# Mutating a nanobody against a DUF4440 domain protein

## Starting design

The starting design is a 118-residue nanobody (VHH), and its target is a DUF4440 domain-containing protein from Maricaulis.

Target sequence: MHPGTLMNALTALTLTATPAMAQETAVEAILQADRDFAAMAAETGPGPAFEAYMDDVDGRLIRGTADALVGSAEIRGAFDAWPEGILLHWEPLEGFASEGGDFGVTWGLWSLHPDGDRASAPAGRGTYVTVWRQDEAGNWRGLLDMGTNDPSYRPEAPEADSQSAPEDD

Starting nanobody: QVQLVESGGGLVQPGGSLRLSCVDSRSISNYLFMNWYRQAPGKERELVAALFGSGKKKYADSVKGRFTISRDNAKNTVYLQMRDLKPEDTAVYYCNLIEDSTFIPTPWGQGTQVTVSS

Structure prediction before any mutation:
Amino acid sequence: MHPGTLMNALTALTLTATPAMAQETAVEAILQADRDFAAMAAETGPGPAFEAYMDDVDGRLIRGTADALVGSAEIRGAFDAWPEGILLHWEPLEGFASEGGDFGVTWGLWSLHPDGDRASAPAGRGTYVTVWRQDEAGNWRGLLDMGTNDPSYRPEAPEADSQSAPEDD
Amino acid sequence: QVQLVESGGGLVQPGGSLRLSCVDSRSISNYLFMNWYRQAPGKERELVAALFGSGKKKYADSVKGRFTISRDNAKNTVYLQMRDLKPEDTAVYYCNLIEDSTFIPTPWGQGTQVTVSS
């Protein structure tokens, strides 16, 4: 009784991804990487998450008119001044990838929750863009990250003009 | 680039009051939040108060009920009103903000010294 082996047939069957298949696979991968990035930020705070997901050497956090922060360690340091216990939440809406499937972009919505509770009304919200590059080990890393604020967002209206005056000078 | 300047510190007796000011040398425009931090000798810098663009406020437990953060947009100034001051409030106080377009805090300034001595 001789066991047949199929190992040679399996090792000989290598499917070459077409550009469209590589592109679609990359889009799915960066959407998931971005969700995982956001999940880590919710668990550990944004500093450790940005350090983990931004490329160690070439990653850039874009600062409007200021010079970009470059590299994961410098980017992490930007969050040292953030109050503890707040939640920066985000979720990708769309992703796009190169035909080669090693470079892509996600974009979506972010929200800021001062009490750390995603269900609370956010104190601010907006959109963001993350550029992703796949490294030689096959890991997706953030290359550029930038966000904008929605200036039209007005969270819950203040109390009516009655006896509940604010304590400003 | 935005540059913030702190002022209003000084020497005060326990139970006294001070109002700190944080002035933008150019202007304070849109922001996600503005903070007051403090650092006592030999200690890490700690958050005292945060004012979010929505108007929501957050305070350290040690200052709740005694400190109030506020903003005067016409003067491009953020205030920290401190009441019922205690010796443990002695520190250098710093402000910063995170602009809505950058997510990055402004650089730390020189701060303003508050000394509460019995």
């Amino acid at each position: 009784m001789h066991p047949g082996t199929l190992m040679n047939a399996l090792t000989a069957l290598t499917l070459t991804a077409t550009p469209a298949m590589a592109q679609e696979t990359a889009v799915e991968a960066i959407l998931q990487a971005d969700r995982d990035f956001a999940a880590m930020a919710a668990e550990t705070g944004p500093g450790p998450a940005f350090e983990a997901y931004m490329d160690d050497v070439d990653g850039r956090l874009i600062r409007g008119t200021a010079d970009a922060l470059v590299g994961s360690a410098e980017i992490r340091g930007a969050f040292d001044a953030w109050p503890e216990g707040i939640l920066l939440h985000w979720e990708p809406l769309e992703g796009f990838a190169s035909e080669g499937g090693d470079f892509g972009v996600t974009w979506g919505l972010w929200s800021l929750h001062p009490d750390g509770d995603r269900a609370s009304a956010p104190a601010g919200r907006g959109t963001y863009v993350t550029v992703w590059r796949q490294d030689e080990a096959g890991n997706w890393r953030g290359l550029l990250d930038m966000g904008t604020n929605d200036p039209s967002y007005r969270p819950e209206a203040p109390e009516a003009d009655s006896q509940s005056a604010p304590e400003d000078d | 680039q935005v540059q913030l300047v702190e002022s209003g510190g000084g020497l005060v007796q326990p139970g006294g009051s001070l109002r700190l000011s944080c002035v933008d040398s150019r202007s304070i425009s849109n922001y996600l939040f503005m903070n007051w931090y403090r650092q006592a000798p030999g200690k890490e810098r700690e958050l005292v108060a945060a004012l979010f663009g929505s108007g929501k406020k957050k305070y350290a437990d040690s200052v709740k009920g005694r400190f109030t953060i506020s903003r005067d947009n016409a003067k491009n100034t953020v205030y920290l009103q401190m009441r019922d001051l205690k010796p443990e409030d002695t520190a250098v106080y710093y402000c910063n903000l995170i602009e809505d377009s950058t997510f990055i805090p402004t650089p730390w300034g020189q701060g303003t010294q508050v000394t509460v001595s019995s």

All structures and binding outcomes here are computed, and none is measured. Residues are numbered sequentially along each chain, without an antibody numbering scheme.

The nanobody sits against a target loop carrying A81, W82 and P83. Its F33, in CDR1, meets target W82, P83, I86 and L112, while framework Y37 hydrogen-bonds to the backbone of target A81. CDR2 lies along target P114 and A123, and CDR3 reaches target R63, L69, W82, W110 and N149.

Each step is compared with the parent sequence, the best design up to that point. Mutations always refer to the nanobody.

## Step 1: K58F and I104L

K58F with I104L against the parent sequence: the predicted advantage goes to the parent, which stays. In the parent, CDR2 K58 hydrogen-bonds to the backbone of target E84 and P114, and CDR3 I104 rests against target R63 and L69. Phenylalanine cannot make such side-chain bonds, but the variant cannot be placed reliably on the target, so its contacts explain nothing and neither mutation can be singled out.

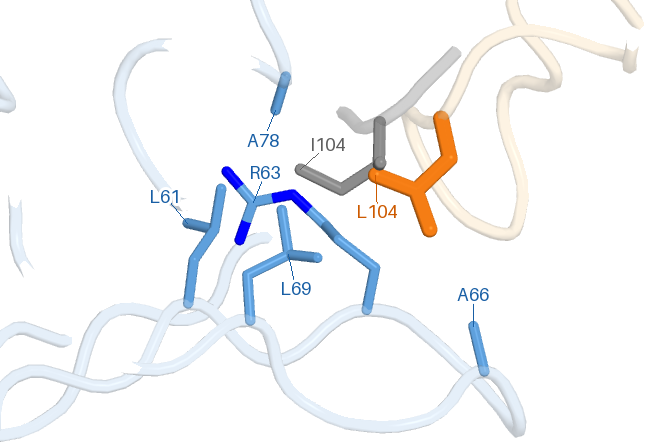
I104L near target R63, L69 and A78, with the old side chain in gray, the new one in orange and target residues in blue. Dashes in these pictures mark polar contacts in a single prediction; some don't hold up in repeat predictions, and the text doesn't count them.

## Step 2: N96G

Under N96G, predicted affinity does not move appreciably. N96, at the base of CDR3, only grazes target A81, and glycine makes no lasting contact. The amide seems to contribute little here, and the mutation is not kept.

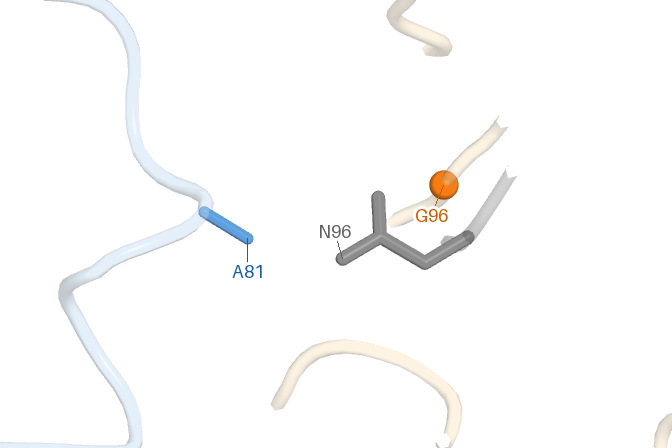
N96G beside target A81.

## Step 3: T102K

The modelled grip of the T102K variant neither tightens nor loosens. CDR3 position 102 trades contact with target R63 for neighbouring G64, and nanobody D100 gains a hydrogen bond to target N149. This loop edge apparently tolerates a long, charged side chain without rewarding it. The parent sequence stays.

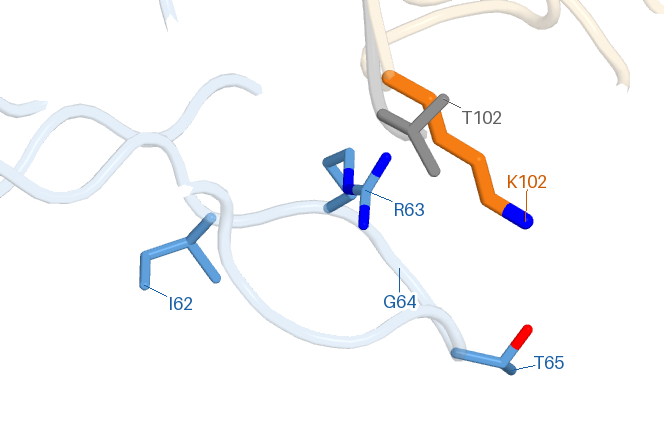
T102K with target R63, G64 and T65.

## Step 4: G53N

Under G53N, predicted binding is better. The CDR2 glycine has no persistent contact, whereas asparagine brushes target A123. Elsewhere, nanobody N35 gains a hydrogen bond to the backbone of target A81. The direct contact is so light that the benefit may come from how the loop settles once a flexible glycine is replaced. G53N is carried forward.

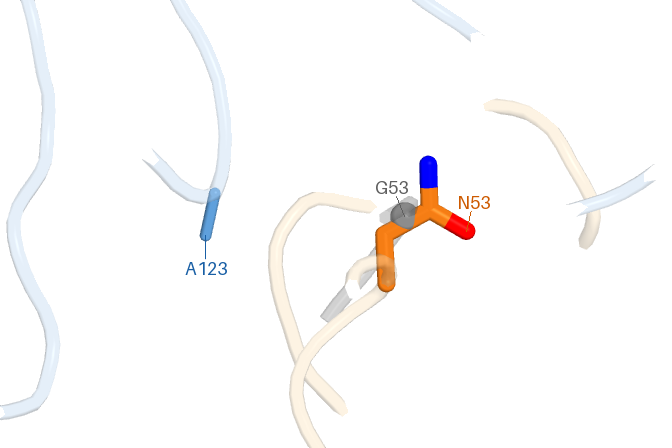
G53N beside target A123.

## Step 5: S54T

Here S54T is examined, and it enhances predicted binding. Both serine and threonine lie against target A123, but neighbouring N53 now hydrogen-bonds to that residue's backbone. Nanobody L32 moves from target W110 to A123, and F52 from target L112 to P83. Threonine keeps the hydroxyl and adds a methyl branch, which may steady CDR2 against the target strand. S54T joins the parent sequence.

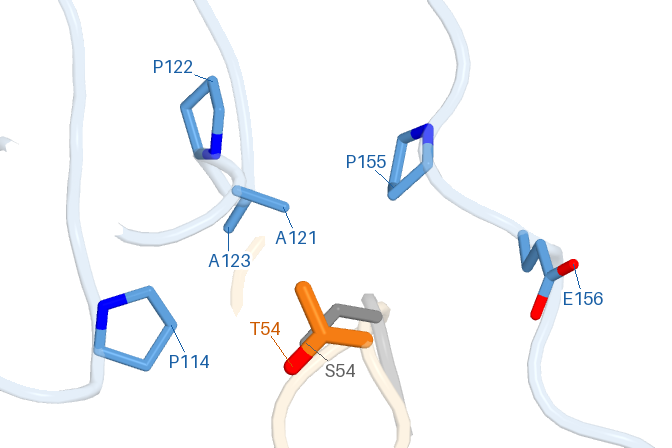
S54T among target P114, A123 and P155.

## Step 6: N53H

N53H against the parent sequence: the computed advantage lies with the parent. Histidine keeps the backbone hydrogen bond to target A123 and also reaches P155. However, nanobody L32, F52 and K56 lose packing against target A123, P83 and D115, respectively. The larger ring plausibly displaces its neighbours, so N53 stays.

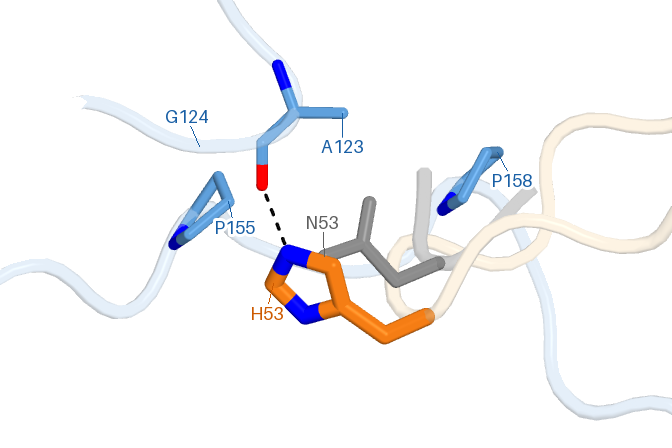
N53H with target A123, G124 and P155.

## Step 7: K56Y and F103M

Under K56Y and F103M, predicted affinity moves upward. In CDR2, tyrosine gives up the lysine's salt bridge to target D115 but still lies against P114 and D115, and aromatic rings generally stack well on proline. In CDR3, methionine stays against target W82 and W110, dropping the contacts with R63 and L88 and the backbone hydrogen bond to W82.

Nanobody K58 gains target P83 but loses its bond to P114, and D100 and S101 let go of target N149. These losses make the gain hard to explain or apportion. Both mutations are carried forward.

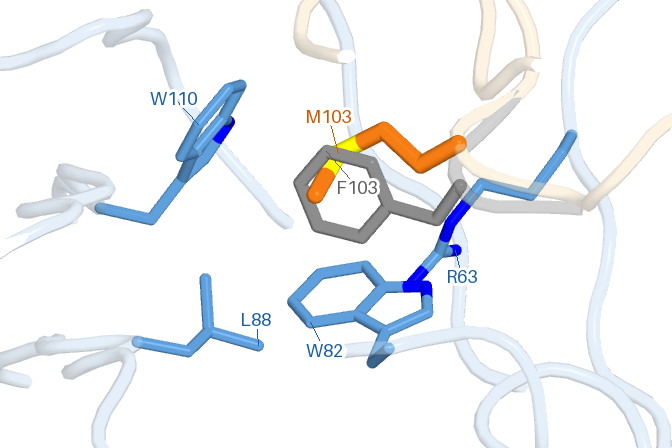
F103M among target R63, W82, L88 and W110.

## Step 8: Y56K and K57H

The predicted grip of the Y56K, K57H variant loosens. Lysine at 56 restores the salt bridge to target D115 but gives up the tyrosine's packing against P114 and D115. Histidine at 57 loses a salt bridge to target D161, while nanobody K58 regains its bond to the P114 backbone. The ring at 56 may be worth more than the charge, though the paired change leaves that open. Neither mutation is kept.

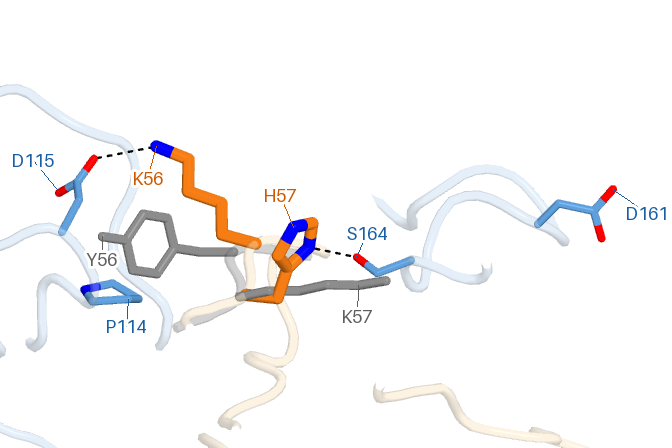
Y56K and K57H with target P114, D115 and D161.

## Step 9: K57E

Under K57E, predicted binding is essentially unaffected. The charge reversal in CDR2 removes the salt bridge to target D161, and nanobody A50 loses contact with target P83. That bridge appears dispensable, which points to Y56K as the likelier cause of the loss in step 8. The parent sequence is unchanged.

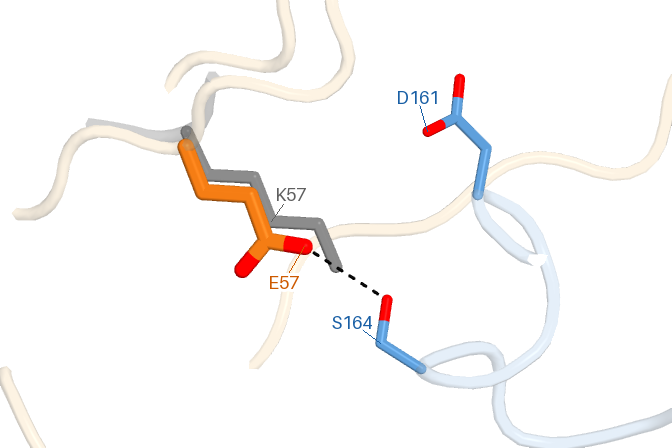
K57E near target D161 and S164.

## Step 10: N53F and T102Y

Here N53F and T102Y are examined together, and they greatly diminish predicted binding. Phenylalanine loses the hydrogen bond to target A123 and the contact with P155. Tyrosine keeps target R63, trades A66 for G64 and bonds to the G64 backbone.

The nanobody moves on the target, and its N35, A50 and T54 lose their holds on target A81, P83 and A123. A ring at 53 is suspect after step 6, but T102Y may share the cost. Both are discarded.

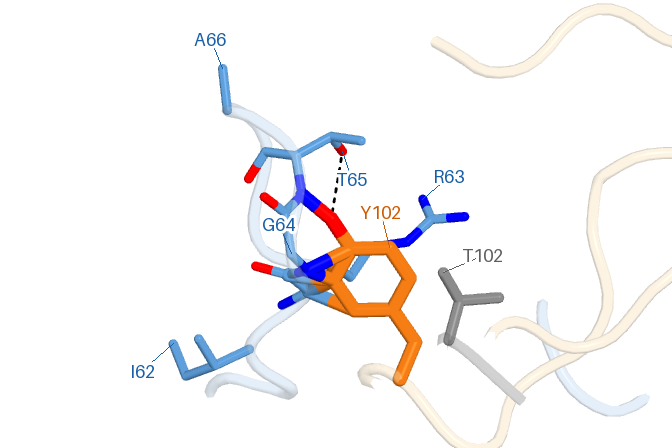
T102Y along target R63, G64 and A66.

## Step 11: F33L

F33L against the parent sequence: a large predicted advantage to the parent. The CDR1 phenylalanine spans target W82, P83, I86 and L112, while leucine reaches only P83. Nanobody I98 picks up target W82, but A50 and I104 lose target P83 and L69. Leucine is probably too small to cover this hydrophobic patch, and F33 stays.

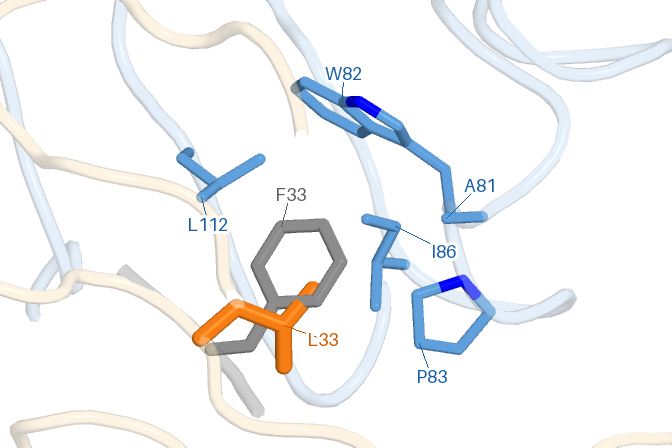
F33L with target W82, P83, I86 and L112.

## Step 12: N35V and S101E

Under N35V and S101E, computed affinity rises. In CDR1, valine exchanges a hydrogen bond to the backbone of target A81 for nonpolar contact with P83, a suitable partner for its methyl groups. In CDR3, serine only skims target R63, G64 and N149, whereas glutamate settles against G64. Nanobody N96 now rests on target A81, and A50 loses P83. Either mutation could be responsible, and both are carried forward.

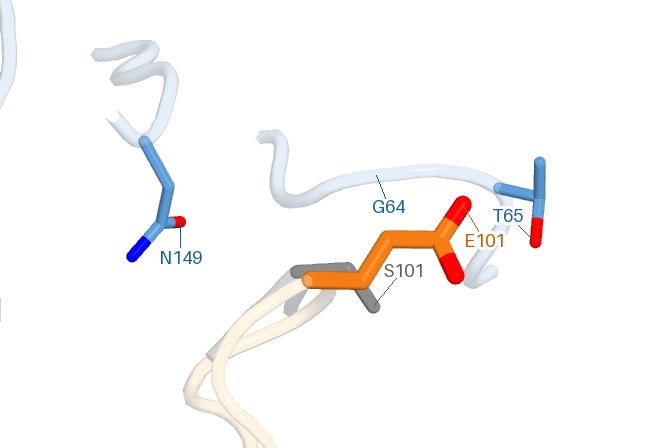
S101E with target G64, T65 and N149.

## Step 13: Y56W

The modelled grip of the Y56W variant loosens. Tryptophan meets the same target residues as tyrosine, P114 and D115, while nanobody N53 loses target P155. The bulkier ring finds no new partner and may nudge CDR2 out of place, although the contacts show little. Y56 stays.

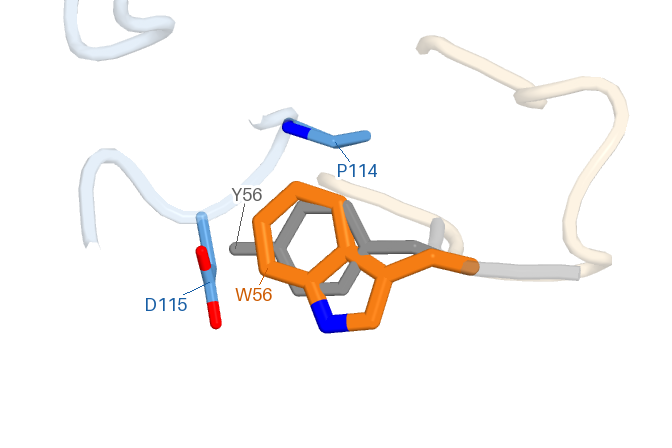
Y56W against target P114 and D115.

## Step 14: F52A

Under F52A, predicted binding is about the same. This CDR2 position loses target I86 but keeps P114, and nanobody L32 loses target L112. Meanwhile, nanobody F33, A50 and I98 gain target P114, P83 and A81, respectively. Neighbours seem able to compensate for this ring, unlike the one at 33. The parent sequence retains F52.

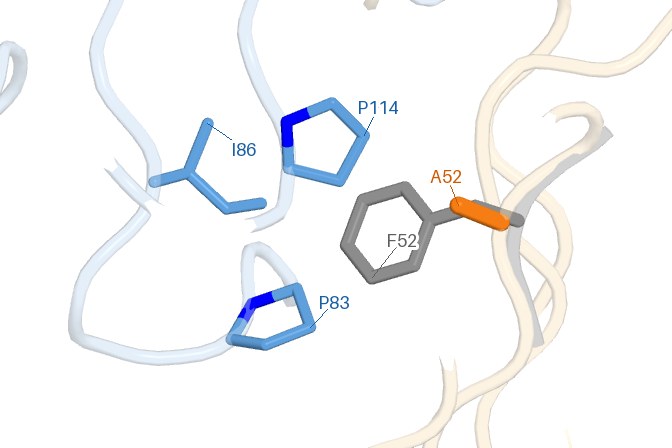
F52A with target P83, I86 and P114.

## Step 15: T54V and K58H

Here T54V and K58H are examined, and the pair sharply diminishes predicted binding. Valine keeps the threonine's contacts with target A123 and P155 but lacks its hydroxyl. Histidine loses the lysine's hydrogen bond to the backbone of target E84 and makes only glancing contact there. Nanobody N53 loses target P155, while F52 gains P83. Both variants replacing K58 fare poorly, but each carries a second mutation, so its importance remains an inference. Neither change is kept.

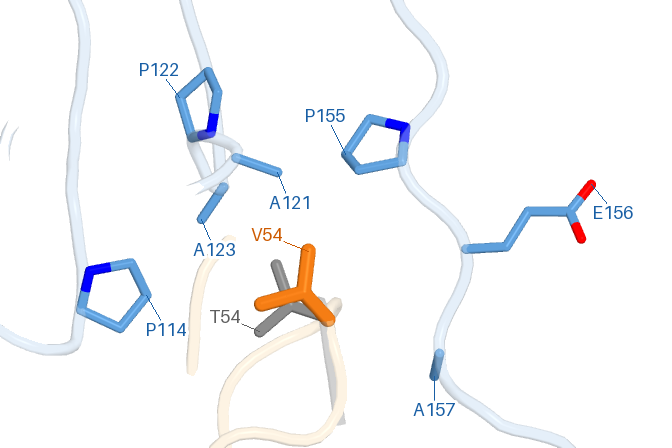
T54V among target P114, A123 and P155.

## Step 16: L32F and T102H

L32F with T102H against the parent sequence: the predicted advantage goes to the parent, which stays. In CDR1, phenylalanine extends the leucine's contact with target L112 to W110 and G124. Histidine at 102 rests on target G64, which threonine only brushes. Nanobody N53 again loses target P155. The added bulk may disturb the fit nearby, but neither mutation is isolated.

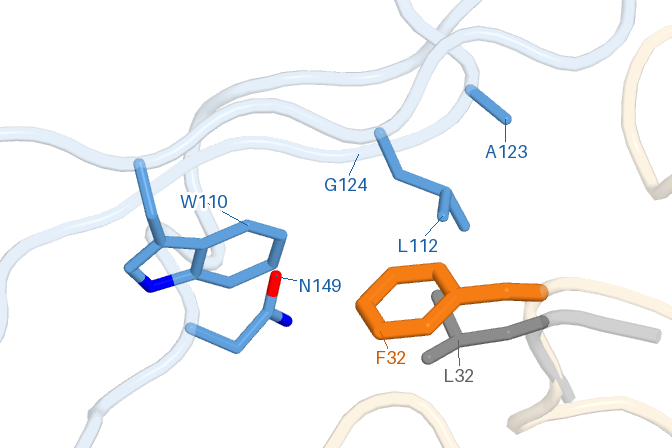
L32F with target W110, L112 and G124.

## Step 17: K57E and I104D

Under K57E and I104D, predicted affinity moves upward. Position 57 has no lasting target contact before or after. At 104, aspartate replaces packing against target R63 and L69 with a hydrogen bond to the G64 backbone, and a carboxylate suits a loop edge beside an arginine.

Nanobody F33 trades target I86 and L112 for A81, L47 and A50 gain target E84 and P83, and P105 loses target A81. K57E alone is neutral in step 9, making I104D the likelier contributor, though that test uses an earlier parent. Both are kept.

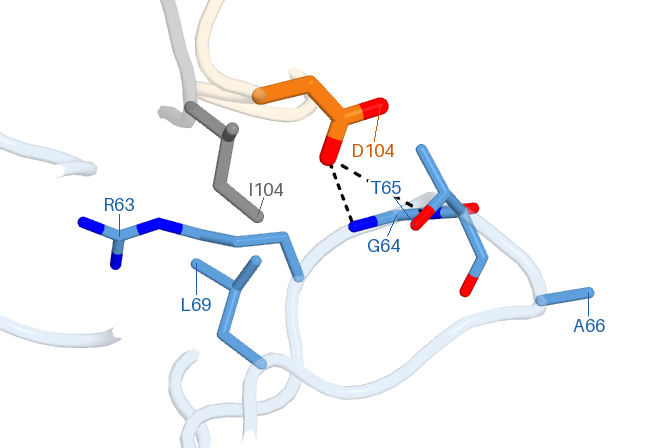
I104D with target R63, G64 and L69.

## Final design

The best design overall comes from step 17 and carries N35V, G53N, S54T, K56Y, K57E, S101E, F103M and I104D. It is predicted to bind far better than the start, with a confidently modelled interface.

Final nanobody: QVQLVESGGGLVQPGGSLRLSCVDSRSISNYLFMVWYRQAPGKERELVAALFNTGYEKYADSVKGRFTISRDNAKNTVYLQMRDLKPEDTAVYYCNLIEDETMDPTPWGQGTQVTVSS

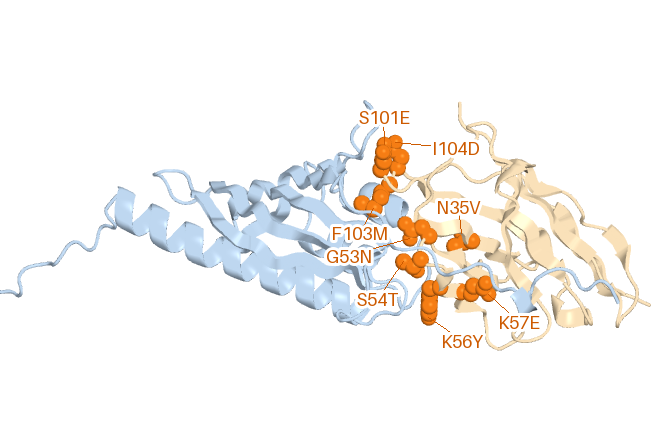
The final complex, with the target in pale blue, the nanobody in pale orange and side chains that differ from the start as orange spheres.

## What the predictions favor on this target

The predictions favor a largely nonpolar centre over target A81, W82 and P83. Nanobody position 33 needs its aromatic ring, supported by V35, L47 and the backbone hydrogen bonds made by Y37. M103 covers target W82 and W110.

In CDR2, they favor compact polar residues, N53 and T54, against target A123 and P155, each supported by a single mutation. Tyrosine at 56 against target P114, lysine at 58 beside target E84, and acidic residues at 101 and 104 near target G64 are also favored, though that evidence comes mostly from paired changes. The ring at 52, the charge at 57 and the amide at 96 appear dispensable.

The changes to avoid are shrinking F33, placing a ring at 53, enlarging Y56 to tryptophan and, less certainly, replacing K58. Extra bulk that reaches more of the target does not by itself improve predicted binding, and it often comes with lost contacts for neighbouring residues.